Engineer: The target is a bacterial CopC domain-containing protein, and the binder is a 91-residue minibinder.

Target sequence: MQFMRMTGQALSIGLILSVLSVQALGHSALKGSFPAKGSELNVRPDTISLEFNGPVRLVKFELTVGGNKISTDFLAAAEPLGSYEISVGESSIGQFEADFSIIGADGHLVRDTLSFSVK

Starting binder: QKLTKLQLLSRAFDAFFAEFLEIRRKGKKPSADRGKRFAKLYKSDKAVRNAADSFNSSSDEDKEDYVTFLVPMFRANGLGDVIDEALEAVQ

The predicted pose of the binder on its target:
């Protein structure tokens, strides 16, 4: 049974929650992502994209599908970046969860989770 | 008892920062060579300063995330010996 696509109302709700999340994490937090938080996709993504309000150091990125760890090409580096593209290894479809951590330009550690599903 | 590499490094950083910050709290400068080298990095890099200042009071999970940041910073700034010594303490 295929998952139905989210309606415009669901997208509006997701946007409101995303805006609140950004404001709660401050101005150096996640600006956007692909896949979007809470989205449903018909095709497994080859990459996950994270965009931040400014340069940050991504220091943790752990991806699971249905609780099973999935390989990525994530490597932590000393240089801060405003955006990251992370290749997703072989995986099934299902509920994806990315747990990640950043260190902002001011040195503060911030944790966040990106969740999406693939049917 | 076998510790992971991240656990070994977390313990080493705990001890290193506790000693460094106690010297600073007393209004003194480090006399040991490693402390002098780290003092230069601490003064020049805000992210390293905040990580060092936060490390001892952080949860074990947060310490491991800080370690992921601190290891490349230490290696790039002439403090790789701190990393190598911590990993050589494996049982």
């Amino acid at each position: 049974m295929q998952f139905m696509r989210m309606t415009g109302q669901a997208l509006s709700i997701g946007l409101i929650l995303s805006v609140l999340s950004v404001q709660a994490l401050g101005h150096s937090a996640l600006k956007g992502s692909f896949p979007a938080k809470g989205s449903e996709l018909n095709v497994r993504p080859d990459t996950i994209s994270l965009e931040f309000n400014g340069p940050v150091r991504l220091v943790k990125f752990e991806l699971t599908v249905g609780g099973n760890k999935i390989s990525t090409d994530f490597l932590a580096a000393a240089e801060p970046l405003g955006s990251y593209e992370i290749s997703v290894g072989e995986s099934s479809i299902g509920q994806f969860e990315a747990d990640f951590s950043i260190i902002g330009a001011d040195g503060h550690l911030v944790r966040d989770t990106l969740s999406f599903s693939v049917k | 008892q076998k510790l992971t590499k991240l656990q070994l490094l977390s313990r080493a950083f705990d001890a290193f920062f506790a000693e460094f910050l106690e010297i600073r709290r007393k209004g003194k400068k480090p006399s040991a060579d490693r402390g002098k080298r780290f003092a230069k990095l601490y003064k020049s890099d805000k992210a390293v300063r905040n990580a060092a200042d936060s490390f001892n009071s952080s949860s074990d999970e947060d310490k491991e995330d800080y370690v992921t940041f601190l290891v490349p910073m230490f290696r790039a700034n002439g403090l790789g010996d701190v990393i190598d010594e911590a990993l050589e303490a494996v049982q």

Where do they meet?

Analyst: On a strand surface of the target, where V59, I103 and L109 lie among the basic R57, K60 and R111. Binder helix 4 covers it, while helix 3 reaches the turn at target D106 and G107. All structures and outcomes here are computed, not measured, and experiments would have to confirm these predictions.

Engineer: The first round is R24->I. Binder R24, in helix 1, has no lasting target contact. What happens?

Analyst: It ranks higher and becomes the reference, the design that new mutations are made on and compared with. I24 also stays off the target, and binder K46 loses its packing on target D106, so the contacts don't explain the gain.

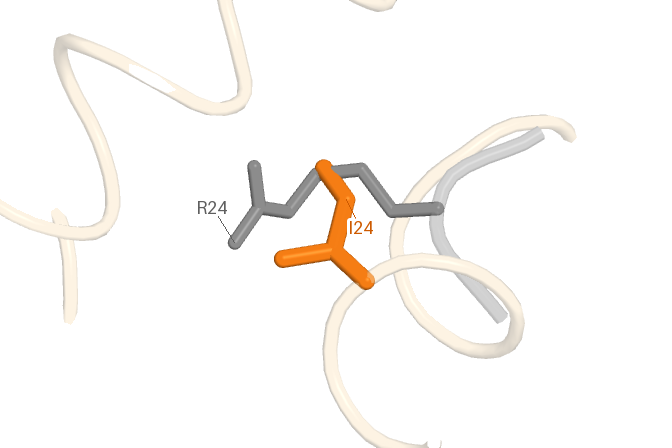
R24->I, with no target residue near enough to draw; close-ups show old side chains in gray, new ones in orange and target residues in blue. Throughout, dashed lines are the polar contacts of just the one model drawn; the text counts only contacts that most of the models share.

Engineer: What about D65->A in helix 4? The aspartate lies against target V59, K60 and L109, hydrogen-bonds to S101 and forms a salt bridge with R111.

Analyst: Computed binding goes down sharply. Alanine keeps only L109, while binder E61 loosens its hold on target R111 and binder T68 leaves V59. The carboxylate probably anchors a wider network.

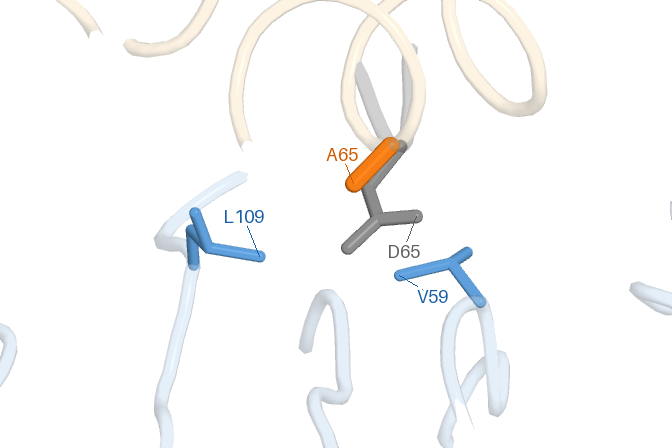
D65->A near target V59 and L109, with the old binder overlaid on the new pose.

Engineer: And K46->M in helix 3, where the lysine only grazes target D106?

Analyst: The ranking is essentially unchanged, so K46 stays. Methionine rests against D106, but that contact seems to add little.

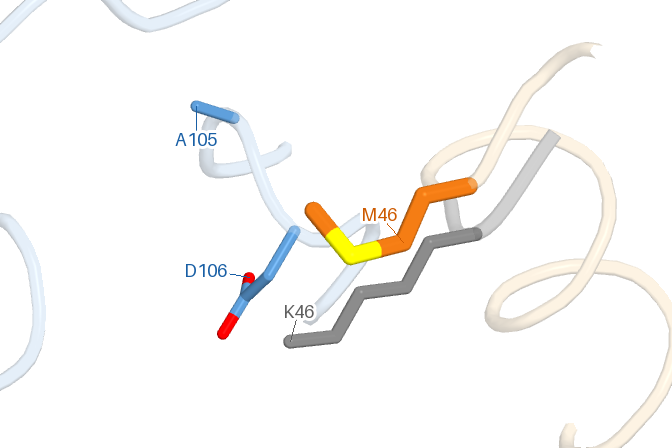
K46->M beside target A105 and D106.

Engineer: Next is A47->Y/D62->Y. A47 brushes target A105, D106 and G107, while D62 touches L109 and pairs with R111.

Analyst: The pair is predicted to bind much worse, with no reliable placement on the target. Tyrosine may crowd the turn, or the missing charge may matter; the two mutations can't be separated.

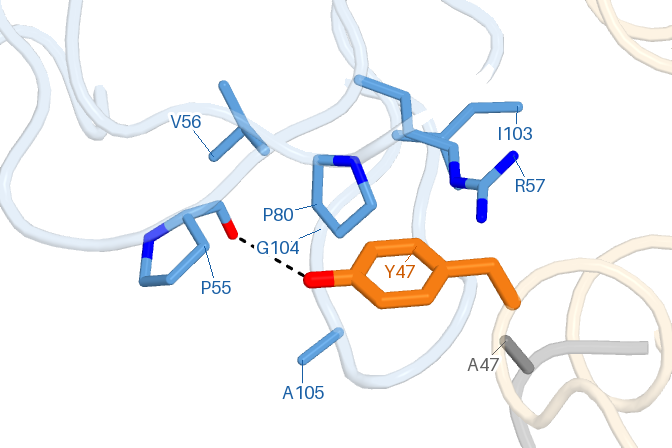
A47->Y with nearby target residues including R57, I103, G104 and A105.

Engineer: How does E61->D/Y66->W fare? E61 forms salt bridges with target K60 and R111, plus a backbone hydrogen bond with R111. Y66 lies on I103 and L109.

Analyst: It ranks lower. Tryptophan covers the same residues, and binder N50 gains a hydrogen bond to the backbone of target G107, but D61 keeps only its backbone bond. Shorter reach to the basic residues is a plausible cause, though tryptophan may contribute.

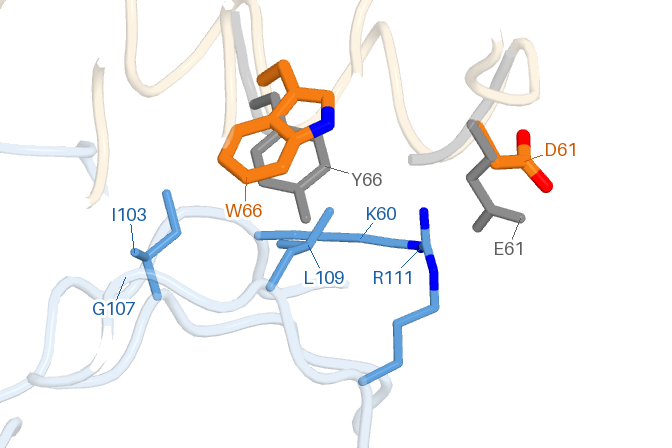
E61->D/Y66->W with target K60, I103, G107, L109 and R111.

Engineer: What does D65->E do, lengthening the acid that engages target S101 and R111?

Analyst: The modelled interface deteriorates badly. Glutamate keeps both partners and adds a salt bridge to K60, but it leaves V59, and binder E61 loses its backbone bond with R111. Charge alone seems insufficient; the extra carbon may displace the neighbors.

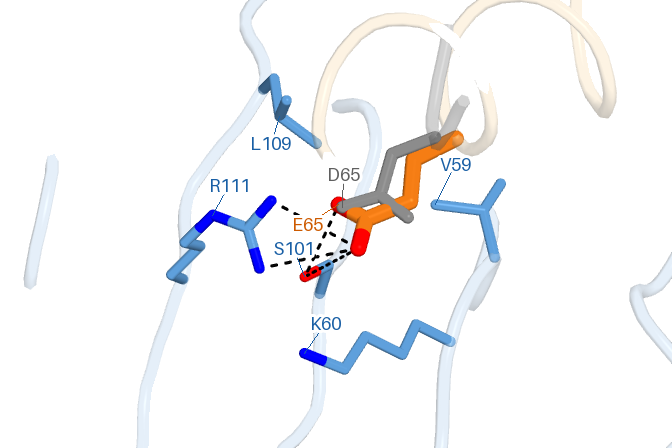
D65->E among target V59, K60, S101, L109 and R111.

Engineer: Now E61->D/F69->V. E61 pairs with target K60 and R111, and F69 sits against R57 and I103.

Analyst: This ranks far lower, and the binding geometry becomes uncertain. Valine probably can't fill the ring's space, but with E61 also shortened, neither mutation takes the blame alone.

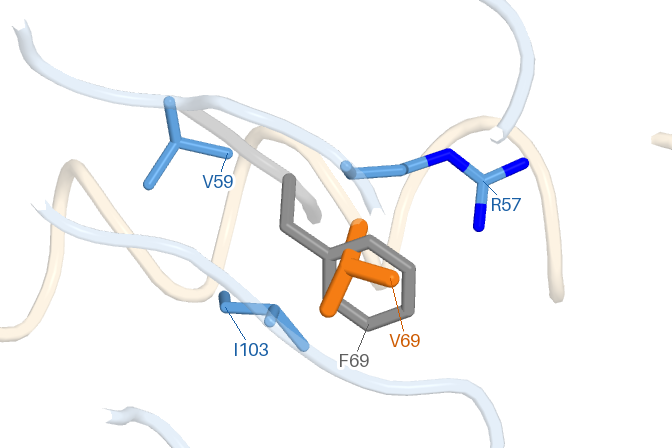
F69->V near target R57, V59 and I103.

Engineer: What of Y66->R, replacing the ring that rests on target I103 and L109?

Analyst: It is expected to hurt a great deal. Arginine hydrogen-bonds to the backbone of target G107 but gives up both hydrophobic contacts. One polar bond apparently can't repay uncovering that patch.

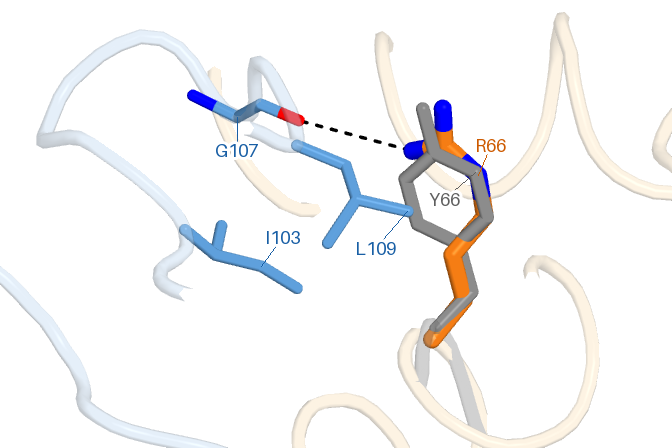
Y66->R near target I103, G107 and L109.

Engineer: And D65->G, removing the side chain that bonds to target S101 and R111?

Analyst: Computed binding goes down. Glycine only skims V59, I103 and L109, and binder E61 again loses its backbone bond with R111. All three replacements disturb that bond, suggesting aspartate supports the local geometry. Why glycine costs less than the others is unclear.

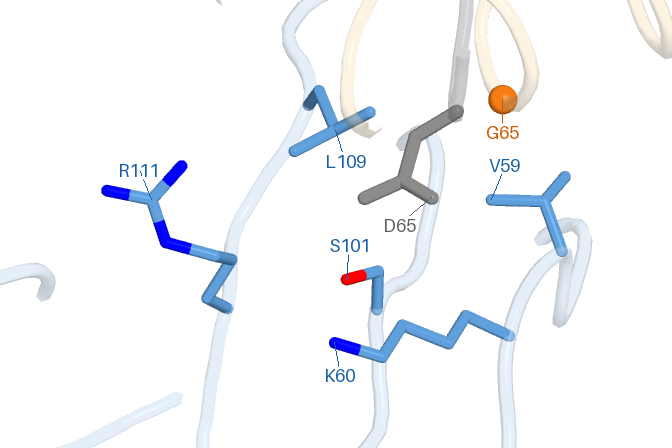
D65->G facing target V59, K60, S101, L109 and R111.

Engineer: Then F69->E, at the ring touching target R57 and I103?

Analyst: It is predicted to bind far worse, and no dependable arrangement emerges. Although an acid might pair with R57, this spot likely needs a broad nonpolar surface against I103.

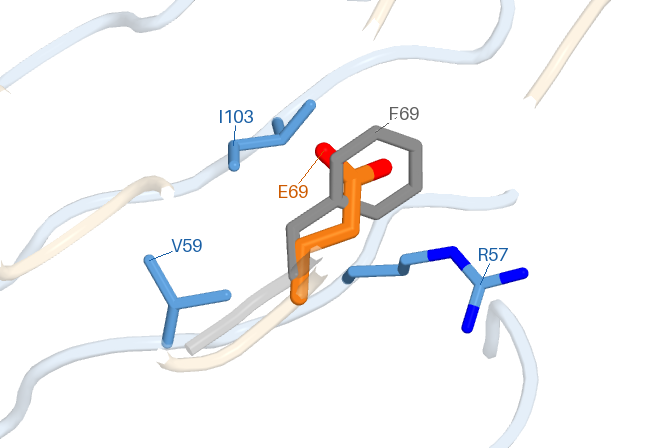
F69->E near target R57, V59 and I103.

Engineer: What about N50->D in helix 3? In the starting design, the asparagine hydrogen-bonds to the backbone of target D106 and touches G107.

Analyst: It ranks much lower, with the binder's position left in doubt. Aspartate can't donate a side-chain hydrogen bond, and its charge may be repelled by D106 and nearby carbonyls.

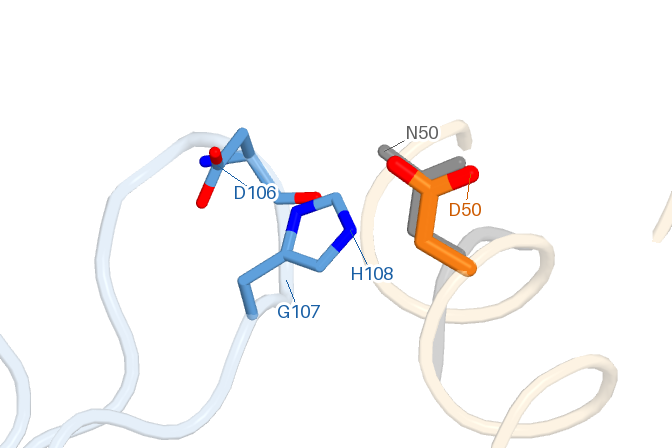
N50->D beside target D106, G107 and H108.

Engineer: And A51->V, where alanine makes only glancing contact with target G107?

Analyst: Computed binding holds about level, so A51 stays. Valine settles against G107, and binder P72 now touches target A78, but these small contacts seem to bring no net benefit.

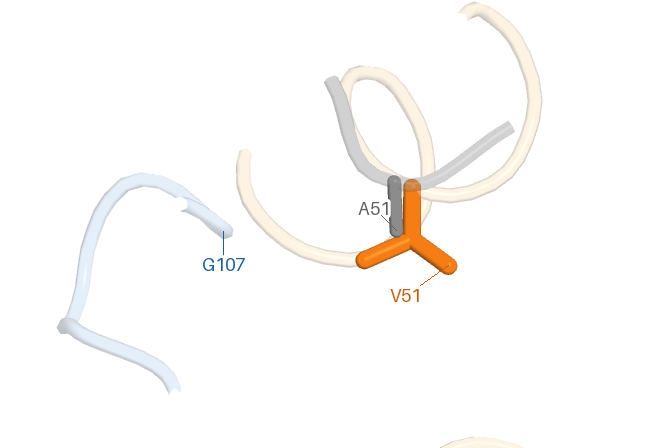
A51->V beside target G107.

Engineer: Next is P72->V/A86->L, in helices 4 and 5. Neither old residue holds a steady target contact in the reference.

Analyst: The modelled interface improves greatly, and this becomes the reference. V72 packs against the target loop of A76, A77 and A78. Binder M73 now reaches target R57 and A78, and K46 returns to D106, though D65 leaves V59. Valine's nonpolar surface suits the alanines, and removing proline may relax the helix. L86 stays off the target but could help the fold, so the credit belongs to the pair.

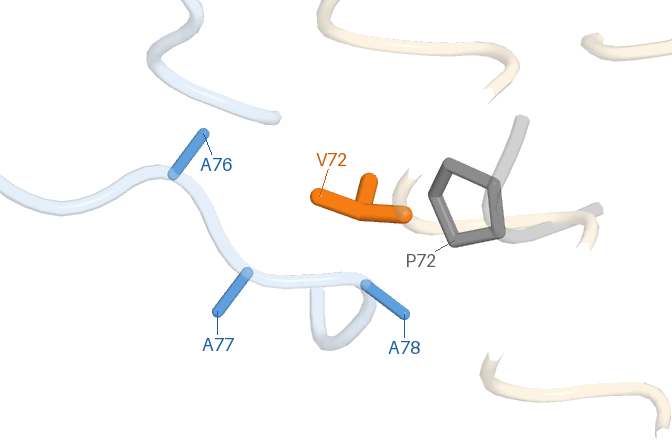
P72->V by target A76, A77 and A78.

Engineer: How about V72->N/M73->V? V72 lies on that alanine loop, and M73 on target R57 and A78.

Analyst: That is expected to hurt severely. Asparagine hydrogen-bonds to the backbone of A76 and still touches A78, but loses A77, while V73 hardly reaches either partner. Lost nonpolar packing is the likely cost, though each mutation's share is unknown.

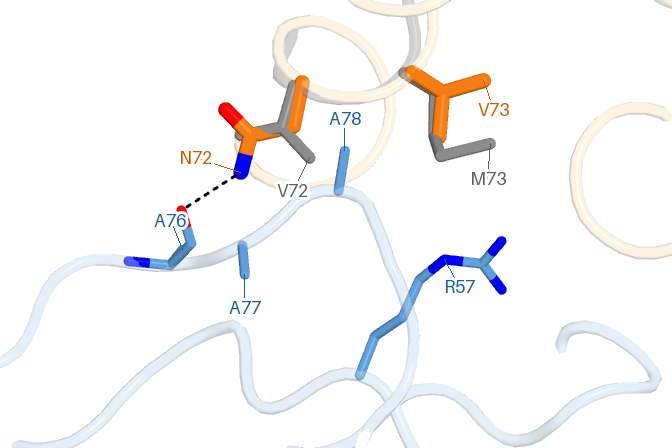
V72->N/M73->V with target R57, A76, A77 and A78.

Engineer: What does E22->K do? This helix 1 glutamate has no persistent target contact.

Analyst: It ranks about the same, and E22 is retained. Lysine finds no partner on the target either, which probably makes the charge reversal harmless.

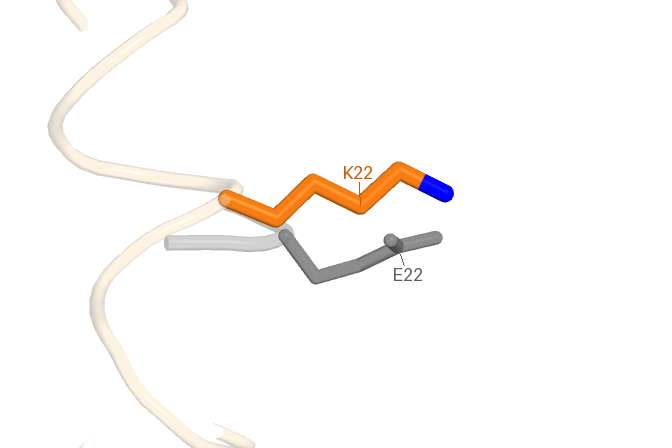
E22->K, with no target residue close enough to show.

Engineer: And L6->K, another helix 1 residue that doesn't engage the target?

Analyst: Computed binding barely moves, so L6 stays. Lysine likewise remains outside the interface.

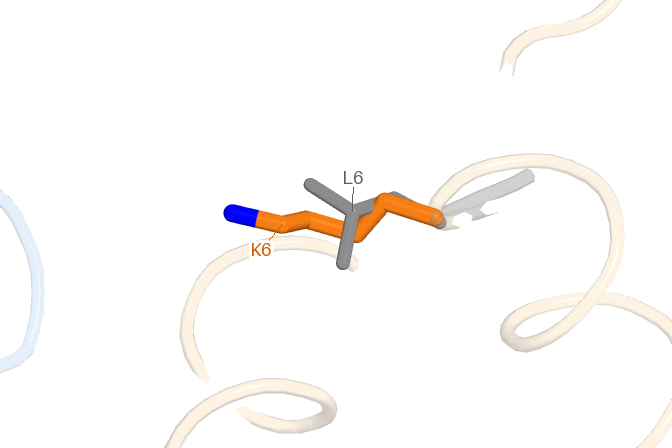
L6->K, with no target residue within drawing range.

Engineer: Which design is best overall?

Analyst: The one carrying R24->I/P72->V/A86->L. It is predicted to bind far better than the start, with a confidently modelled interface.

Final binder: QKLTKLQLLSRAFDAFFAEFLEIIRKGKKPSADRGKRFAKLYKSDKAVRNAADSFNSSSDEDKEDYVTFLVVMFRANGLGDVIDELLEAVQ

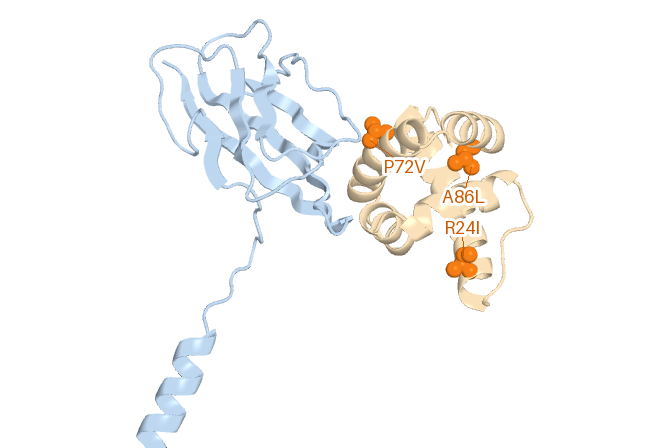
The final complex, with the target in pale blue, the binder in pale orange and side chains that differ from the start as orange spheres.

Engineer: So what does this target want from a binder?

Analyst: The predictions favor a helix that combines precisely placed acids with nonpolar packing. Binder E61, D62 and D65 gather around target R111, with E61 also pairing with K60 and D65 bonding to S101. Aspartate fares best of the residues tried at 65; the evidence for E61 and D62 comes only from paired mutations.

Aromatic Y66 and F69 cover target I103, extending to L109 and R57 respectively, and T68 rests on V59. A compact nonpolar V72 and a longer M73 carry the interface onto the A76 to A78 loop. On helix 3, neutral N50 suits the turn at G107.

The predictions argue against shrinking or lengthening D65, putting charges in place of the two rings, adding an acid at 50, or making 72 polar while shortening 73. Extra contact at 46 or 51 offers no evident gain.